The target was a cyclic nucleotide-binding domain-containing protein from Pseudomonadota.

Target sequence: MTTREQQLGREQQLGREQQLGREQQLGLEQRLGAHPLLAGITEAALAEIAGCARAVEVAAGAFLFHEGEAADRCYLLYHGRIALGASQPGRGHLVLETLGPGEIVGLSWLIPPYRFAYDGQAMELMRAIVLDAACLRAKIAVDSALCCALLRRLVPVLAQRLQGARLQSLDVYGRHR

Starting minibinder sequence: MSEELYELLKELAKRAGLSPEETKEFYEYLEKFKENGGSIIQFTEAILFLGKNNPEFFKKFQKILY

A model of the two together, with the target as the first chain:
């Protein structure tokens, strides 16, 4: 092959690799945009979030995270259910809550001490998108529009969860629970 | 942008069931963040401020970050 033919081959290969990378990114953006939590978010925000994202499958019975582990990720759930719980010595594993498709889990990266408060265990085959927390934090630190878009969607989730926990602290007629 | 985050934090406090006194302290604290925009640091500091003034709220808030 001549030198020109060798250079043409390299350019065609690089072009194919760049196109494949763009197609994978757009596929991930489309999947992110299909999640109910991200409904209506801008395409620009999806592209930024996709840069922190990867698709994962978790086998039934496997743990997504353990209590006390560094909270370095969160999960957007698409299929399957996760059980949140803690092990008690001599009493086995206590399930406190379950979450399923259309929900988000692993928000301990938002507030110190940045550690998971529970085990998260797949109850069945799970399909999710995992978001790297350090990546997200870095992006929202310099992009207030992205920060606002994410917090607009997370704050109502936190408020709903907090309202339930406050009612559980009341003592009489189920108010504490 | 910062206006939107401010209103979301006020809504979070309302739905969290804070006492009138806790809510007033929170709103006064949030005024300081309106001028700084809507960063994650400001969100974190707002929650930590509430935790300093209401440790039981903060313990529950940490427990709902699942």

Every structure and binding effect described here was predicted by computation, not measured.

## Round 1: K60F and I64Y

Adding K60F and I64Y to the starting binder was predicted to weaken binding, and neither was kept. Binder Lys60 and Ile64 had both rested against target Leu162, with Ile64 also meeting target Leu158 and Arg161. Aromatic rings may have crowded this helix face, but the variant could not be placed reliably.

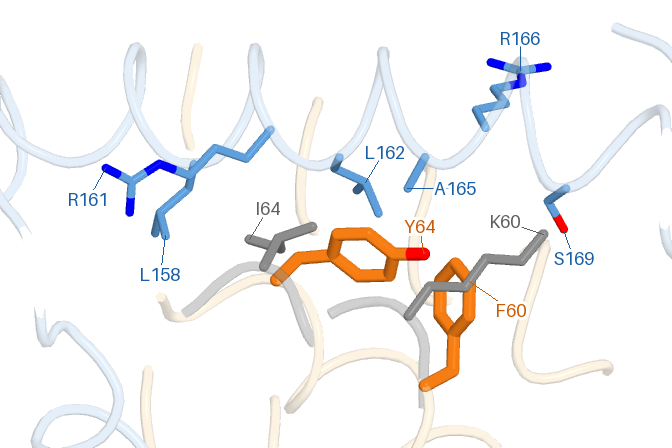
I64Y and K60F are shown with old side chains gray, new ones orange, and target residues, including Leu158, Arg161 and Leu162, blue. In every panel, a dashed line is a polar contact in that particular model; the description keeps to bonds found in a majority of the models.

## Round 2: R15F and T44Q

Carrying R15F and T44Q, the binder was predicted to bind more strongly and became the working design. Binder Arg15 had touched target Ala159, whereas Phe15 lay against target Leu162 and Arg166. Binder Gln44 kept threonine's hydrogen bond to the target Leu110 backbone, reached target Ile111 and added a hydrogen bond to target Tyr114. Both the nonpolar ring and the longer polar side chain may have helped.

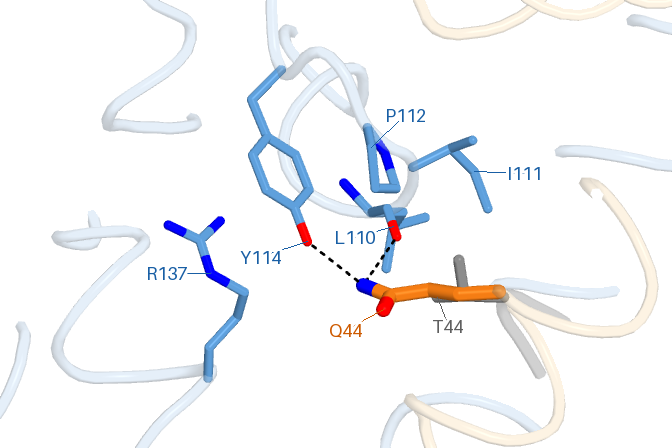
T44Q is shown beside target Leu110, Ile111, Pro112 and Tyr114.

## Round 3: L12F and L65Y

This round evaluated L12F and L65Y, and the resulting binder was modelled as looser than the working design, which stayed in place. Binder Phe12 touched more of the target helix than leucine had, but binder Tyr65 lost contact with target Ile111 and a backbone hydrogen bond with target Leu107. The binder also shifted, suggesting that the larger rings did not fit the earlier arrangement.

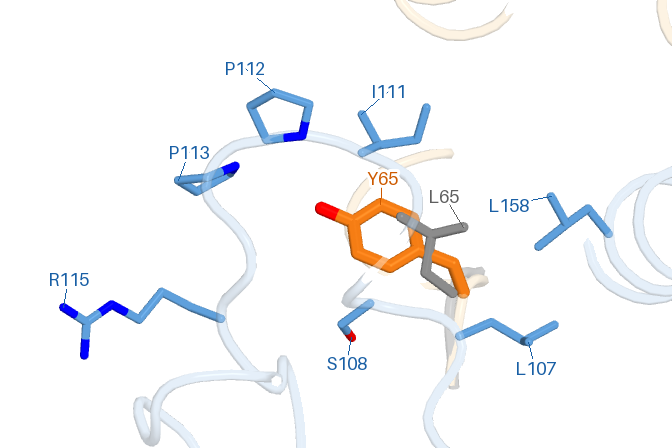
L65Y is shown with target Leu107, Ser108 and Ile111.

## Round 4: I40L and I64V

Introduced together, I40L and I64V were a predicted improvement for binding and were carried forward. Binder Leu40 retained contact with target Ile140 and also reached target Arg137. Binder Val64 stayed against target Arg161 and Leu162, and its backbone gained a hydrogen bond to that arginine. The shorter side chain may have let the backbone settle closer, though neither substitution was tested alone.

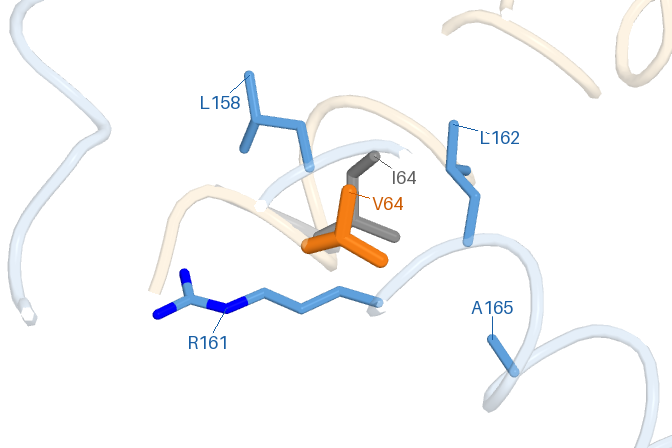
I64V is shown near target Leu158, Arg161 and Leu162.

## Round 5: S2A and V64I

S2A and V64I were expected to lower affinity and were set aside. Binder Ser2 had only grazed target Cys148 and Arg152, and alanine made no lasting contact. Restoring binder Ile64 removed the backbone hydrogen bond to target Arg161. This fitted a preference for valine, although an effect of S2A could not be excluded.

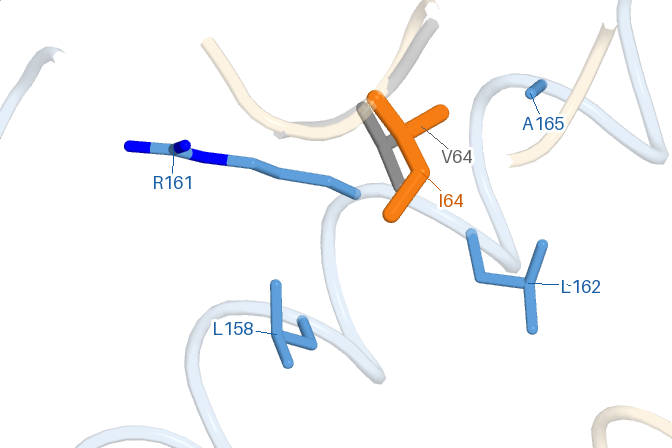
V64I is shown near target Leu158, Arg161 and Leu162.

## Round 6: L12P and F43Q

Adding L12P and F43Q made predicted binding far weaker, so both were dropped. Binder Leu12 had met target Val155 and Ala159, while binder Phe43 had covered target Ile111, Leu151 and Val155. No dependable complex emerged. Proline may have disrupted the binder's first helix, and glutamine was probably a poor match for the nonpolar patch.

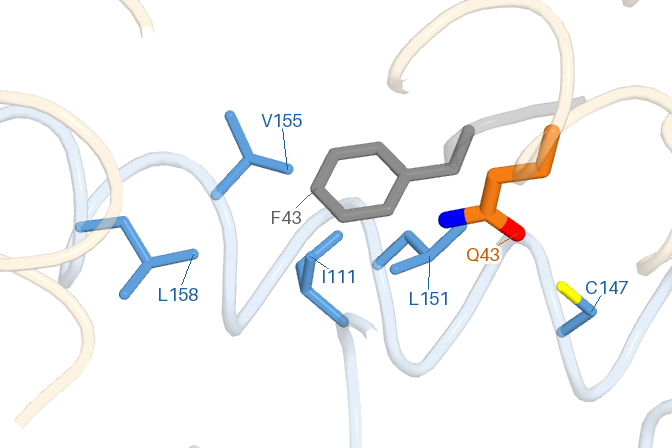
F43Q is shown with target Ile111, Leu151 and Val155, the variant overlaid on the earlier design's pose.

## Round 7: V64Q and L65Y

With V64Q and L65Y, the binder was computed to be far weaker than the working design and was discarded. Binder Val64 had touched target Arg161 and Leu162, and binder Leu65 had nestled among target Leu107, Ser108, Ile111 and Leu158. The new contacts were uncertain, but added polarity and bulk may have unseated the binder's tail and its backbone hydrogen bonds.

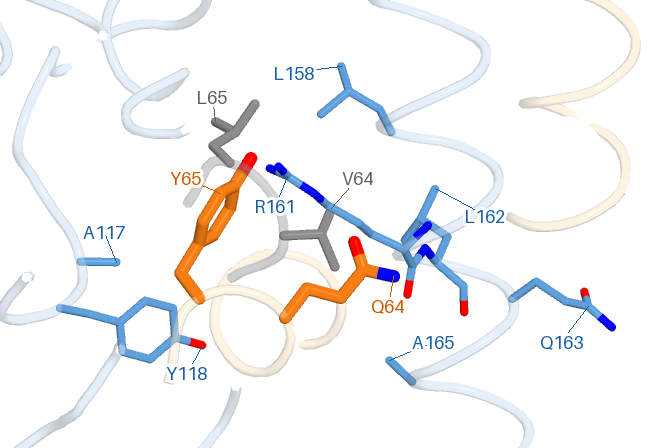
L65Y and V64Q are shown with target Tyr118, Leu158 and Arg161, the variant overlaid on the earlier design's pose.

## Round 8: F15R and K63R

Next came F15R and K63R, which gave a looser predicted binder and were not retained. Binder Phe15 had lain across target Leu162, Gln163 and Arg166, whereas arginine offered only a hydrogen bond to that glutamine. Binder position 63 kept its backbone hydrogen bond to target Tyr118, making loss of the ring the likelier cause.

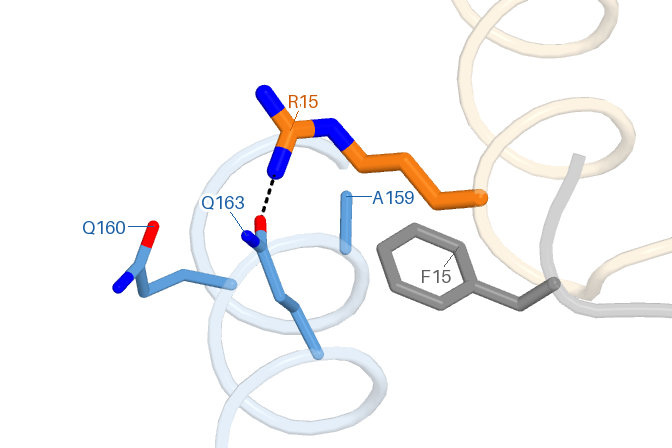
F15R is shown with target Ala159, Gln160 and Gln163, the old binder overlaid on the new pose.

## Round 9: L5A and L8E

Introduced into the working design, L5A and L8E were a setback for predicted binding and were left out. Binder Ala5 touched target Arg152 in place of Cys148 and Leu151. Binder Glu8 stayed against target Val155 and Pro156 but lost contact with target Arg152, despite their opposite charges. This stretch appeared to favor leucine's nonpolar bulk.

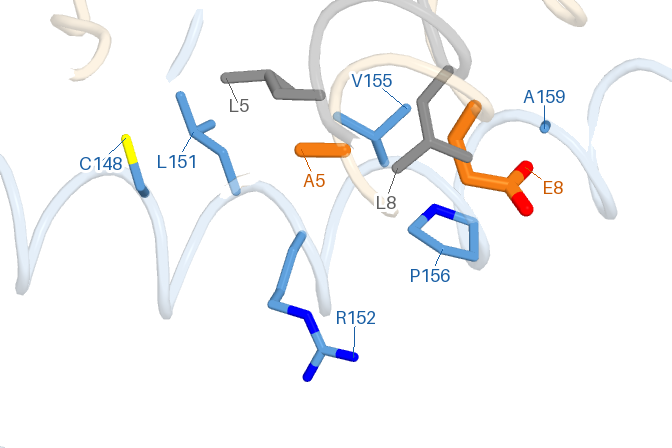
L8E and L5A are shown along target Cys148, Leu151, Arg152 and Val155.

## Round 10: Q44F and Q62I

Q44F and Q62I were expected to lower affinity sharply and were rejected. Binder Gln44 had hydrogen-bonded to target Leu110 and Tyr114, and binder Gln62 to the backbone of target Pro112. Neither new side chain could supply those bonds, a plausible explanation, although the variant's position on the target remained unresolved.

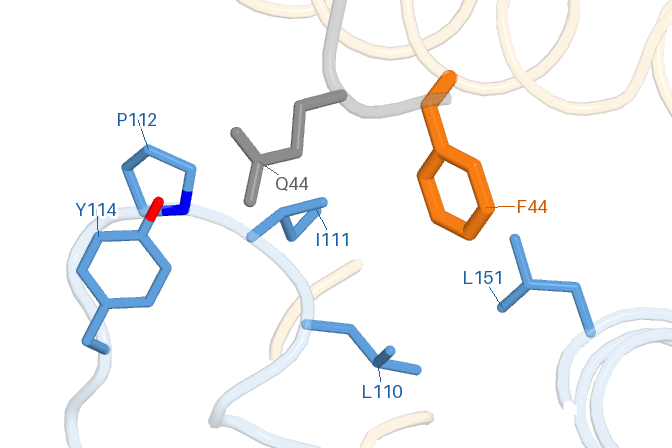
Q44F is shown beside target Leu110, Pro112 and Tyr114.

## Round 11: F15R and Q44T

Adding F15R and Q44T was predicted to make binding far weaker, so the working design stood. Binder Arg15 exchanged the ring's packing for a hydrogen bond to the target Ala159 backbone. Binder Thr44 preserved glutamine's contacts except the hydrogen bond to target Tyr114. The loss exceeded that in round 8, which also included F15R, suggesting that glutamine's reach mattered.

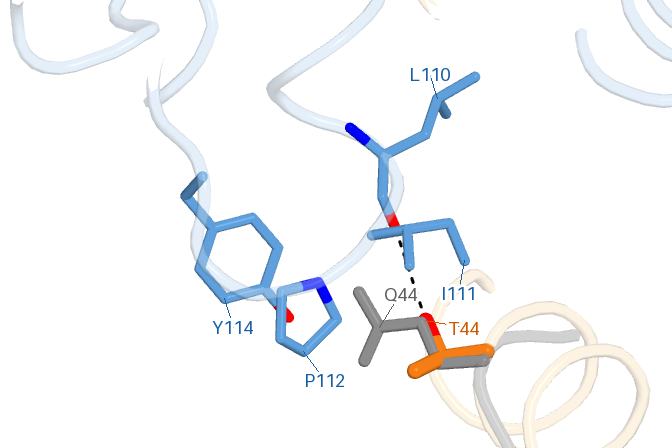
Q44T is shown beside target Leu110, Ile111, Pro112 and Tyr114.

## Round 12: Q62F and Y66R

Carrying Q62F and Y66R, the binder was predicted to bind about as well as the working design and did not replace it. Binder Phe62 traded a hydrogen bond to target Pro112 for contact with target Ile111. Binder Arg66 lost tyrosine's contact with target Leu99 but formed a salt bridge with target Glu97. Binder Phe58 and Lys63 also lost contacts, and gains and losses may have cancelled.

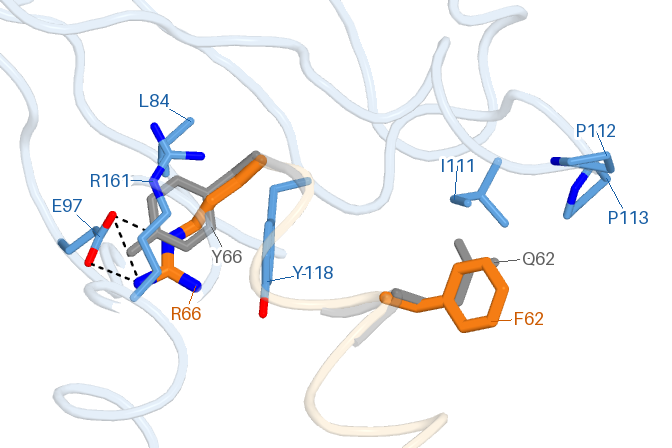
Y66R and Q62F are shown with target Glu97, Ile111, Pro112 and Tyr118.

## Round 13: Q44M and I47W

Evaluating Q44M and I47W gave a far looser binder in the predictions, and neither was adopted. Methionine lacked the amide through which binder Gln44 had bonded to target Leu110 and Tyr114. Tryptophan may also have been too large where binder Ile47 had met target Ile111. There was no trustworthy structure to distinguish these explanations.

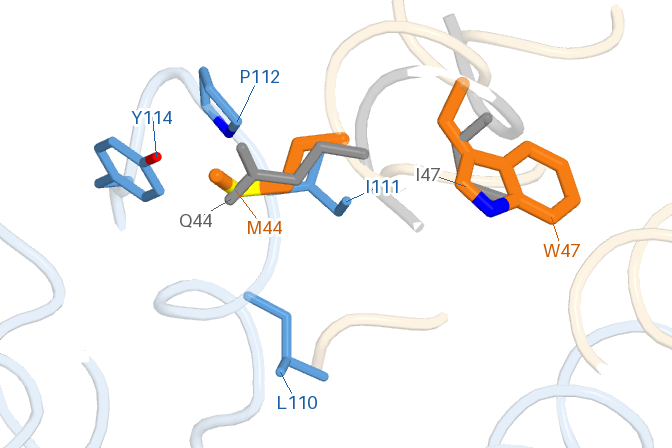
Q44M and I47W are shown beside target Leu110, Ile111 and Tyr114.

## Round 14: L12V and G38K

Introduced as a pair, L12V and G38K improved predicted binding and entered the working design. Binder Val12 kept contact with target Val155 but not Ala159. Binder Gly38 had brushed target Ser144, and lysine found no stable partner. These contacts did not explain the gain. It may have been indirect, since the backbone of binder Asn36 now hydrogen-bonded to target Ser144, and binder Glu4 and Leu8 reached target Cys148 and Leu151, respectively.

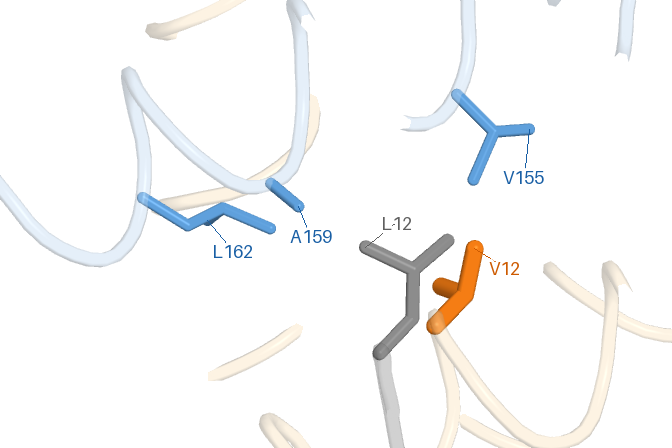
L12V is shown near target Val155, Ala159 and Leu162.

## Round 15: L8W and F15L

L8W and F15L were expected to reduce affinity greatly and were not kept. Binder Trp8 met target Leu158 and Ala159 instead of Leu151 and Arg152, while binder Leu15 left target Ala159 and Gln163 for Arg166. Binder Val12 lost contact with target Val155, and binder Asn36 lost its hydrogen bond. The bulky tryptophan may have displaced its neighbors.

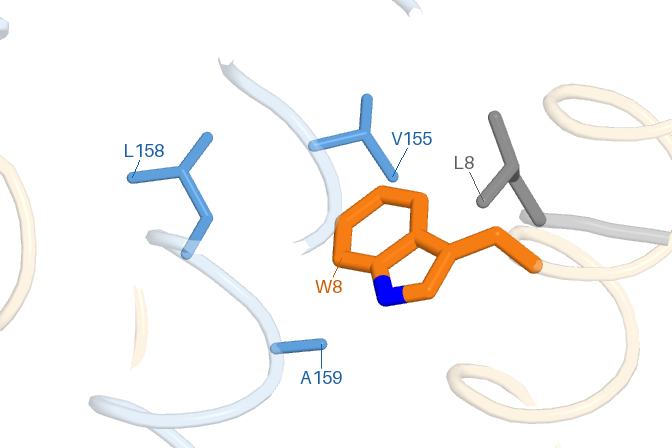
L8W is shown with target Val155, Leu158 and Ala159, the old binder overlaid on the new pose.

## Round 16: Q44W and Y66W

Adding Q44W and Y66W made computed binding far weaker, leaving the working design unchanged. Binder Trp44 still touched target Ile111 and Pro112 but lost the hydrogen bonds to target Leu110 and Tyr114. Binder Trp66 preserved tyrosine's packing, though its backbone bonded to target Arg161 rather than Gly106. The lost bonds at position 44 seemed the likelier cause.

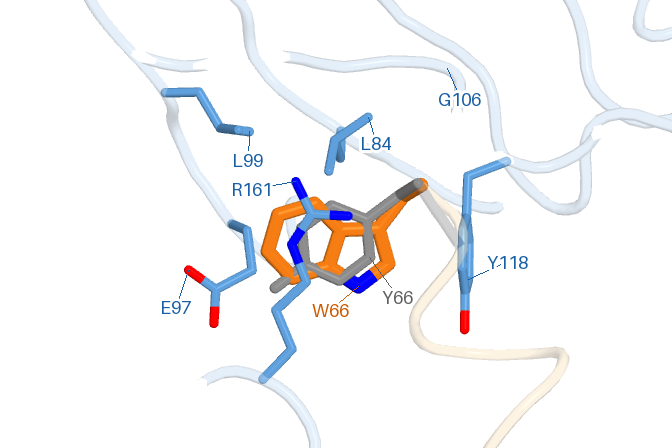
Y66W is shown among target Leu84, Glu97, Leu99, Tyr118 and Arg161.

## The final design

The best design came from round 14 and carried L12V, R15F, G38K, I40L, T44Q and I64V. Its predicted binding was far better than at the start, and its interface was modelled with confidence.

Final sequence: MSEELYELLKEVAKFAGLSPEETKEFYEYLEKFKENGKSLIQFQEAILFLGKNNPEFFKKFQKVLY

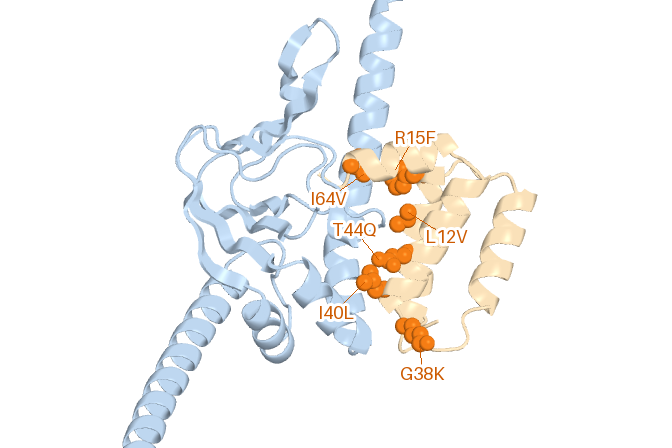
The whole final complex is shown with the target pale blue, the binder pale orange and side chains that differ from the start as orange spheres.

## What the predictions favored

Along the target helix from Leu151 to Gln163, the predictions favored nonpolar binder side chains: leucine at 8, compact valine at 12, and phenylalanine at 15 and 43. Binder Leu40 suited the area around target Ile140, while binder Ile47, Phe58 and Phe61 gathered around target Ile111. Binder position 44 favored glutamine, polar and long enough to hydrogen-bond to both target Leu110 and Tyr114.

In the binder's tail, the predictions favored aliphatic Val64 and Leu65, whose backbones bonded to the target. Binder Tyr66 lay among target Leu84, Glu97, Leu99 and Tyr118, where arginine was tolerated alongside Q62F.

Because substitutions came in pairs, each positional preference remained an inference. The predictions argued against large rings at binder positions 8, 12, 47, 64 and 65, charge at 8 or 15, proline in the first helix, glutamine at 43 or 64, and every tested replacement of Gln44.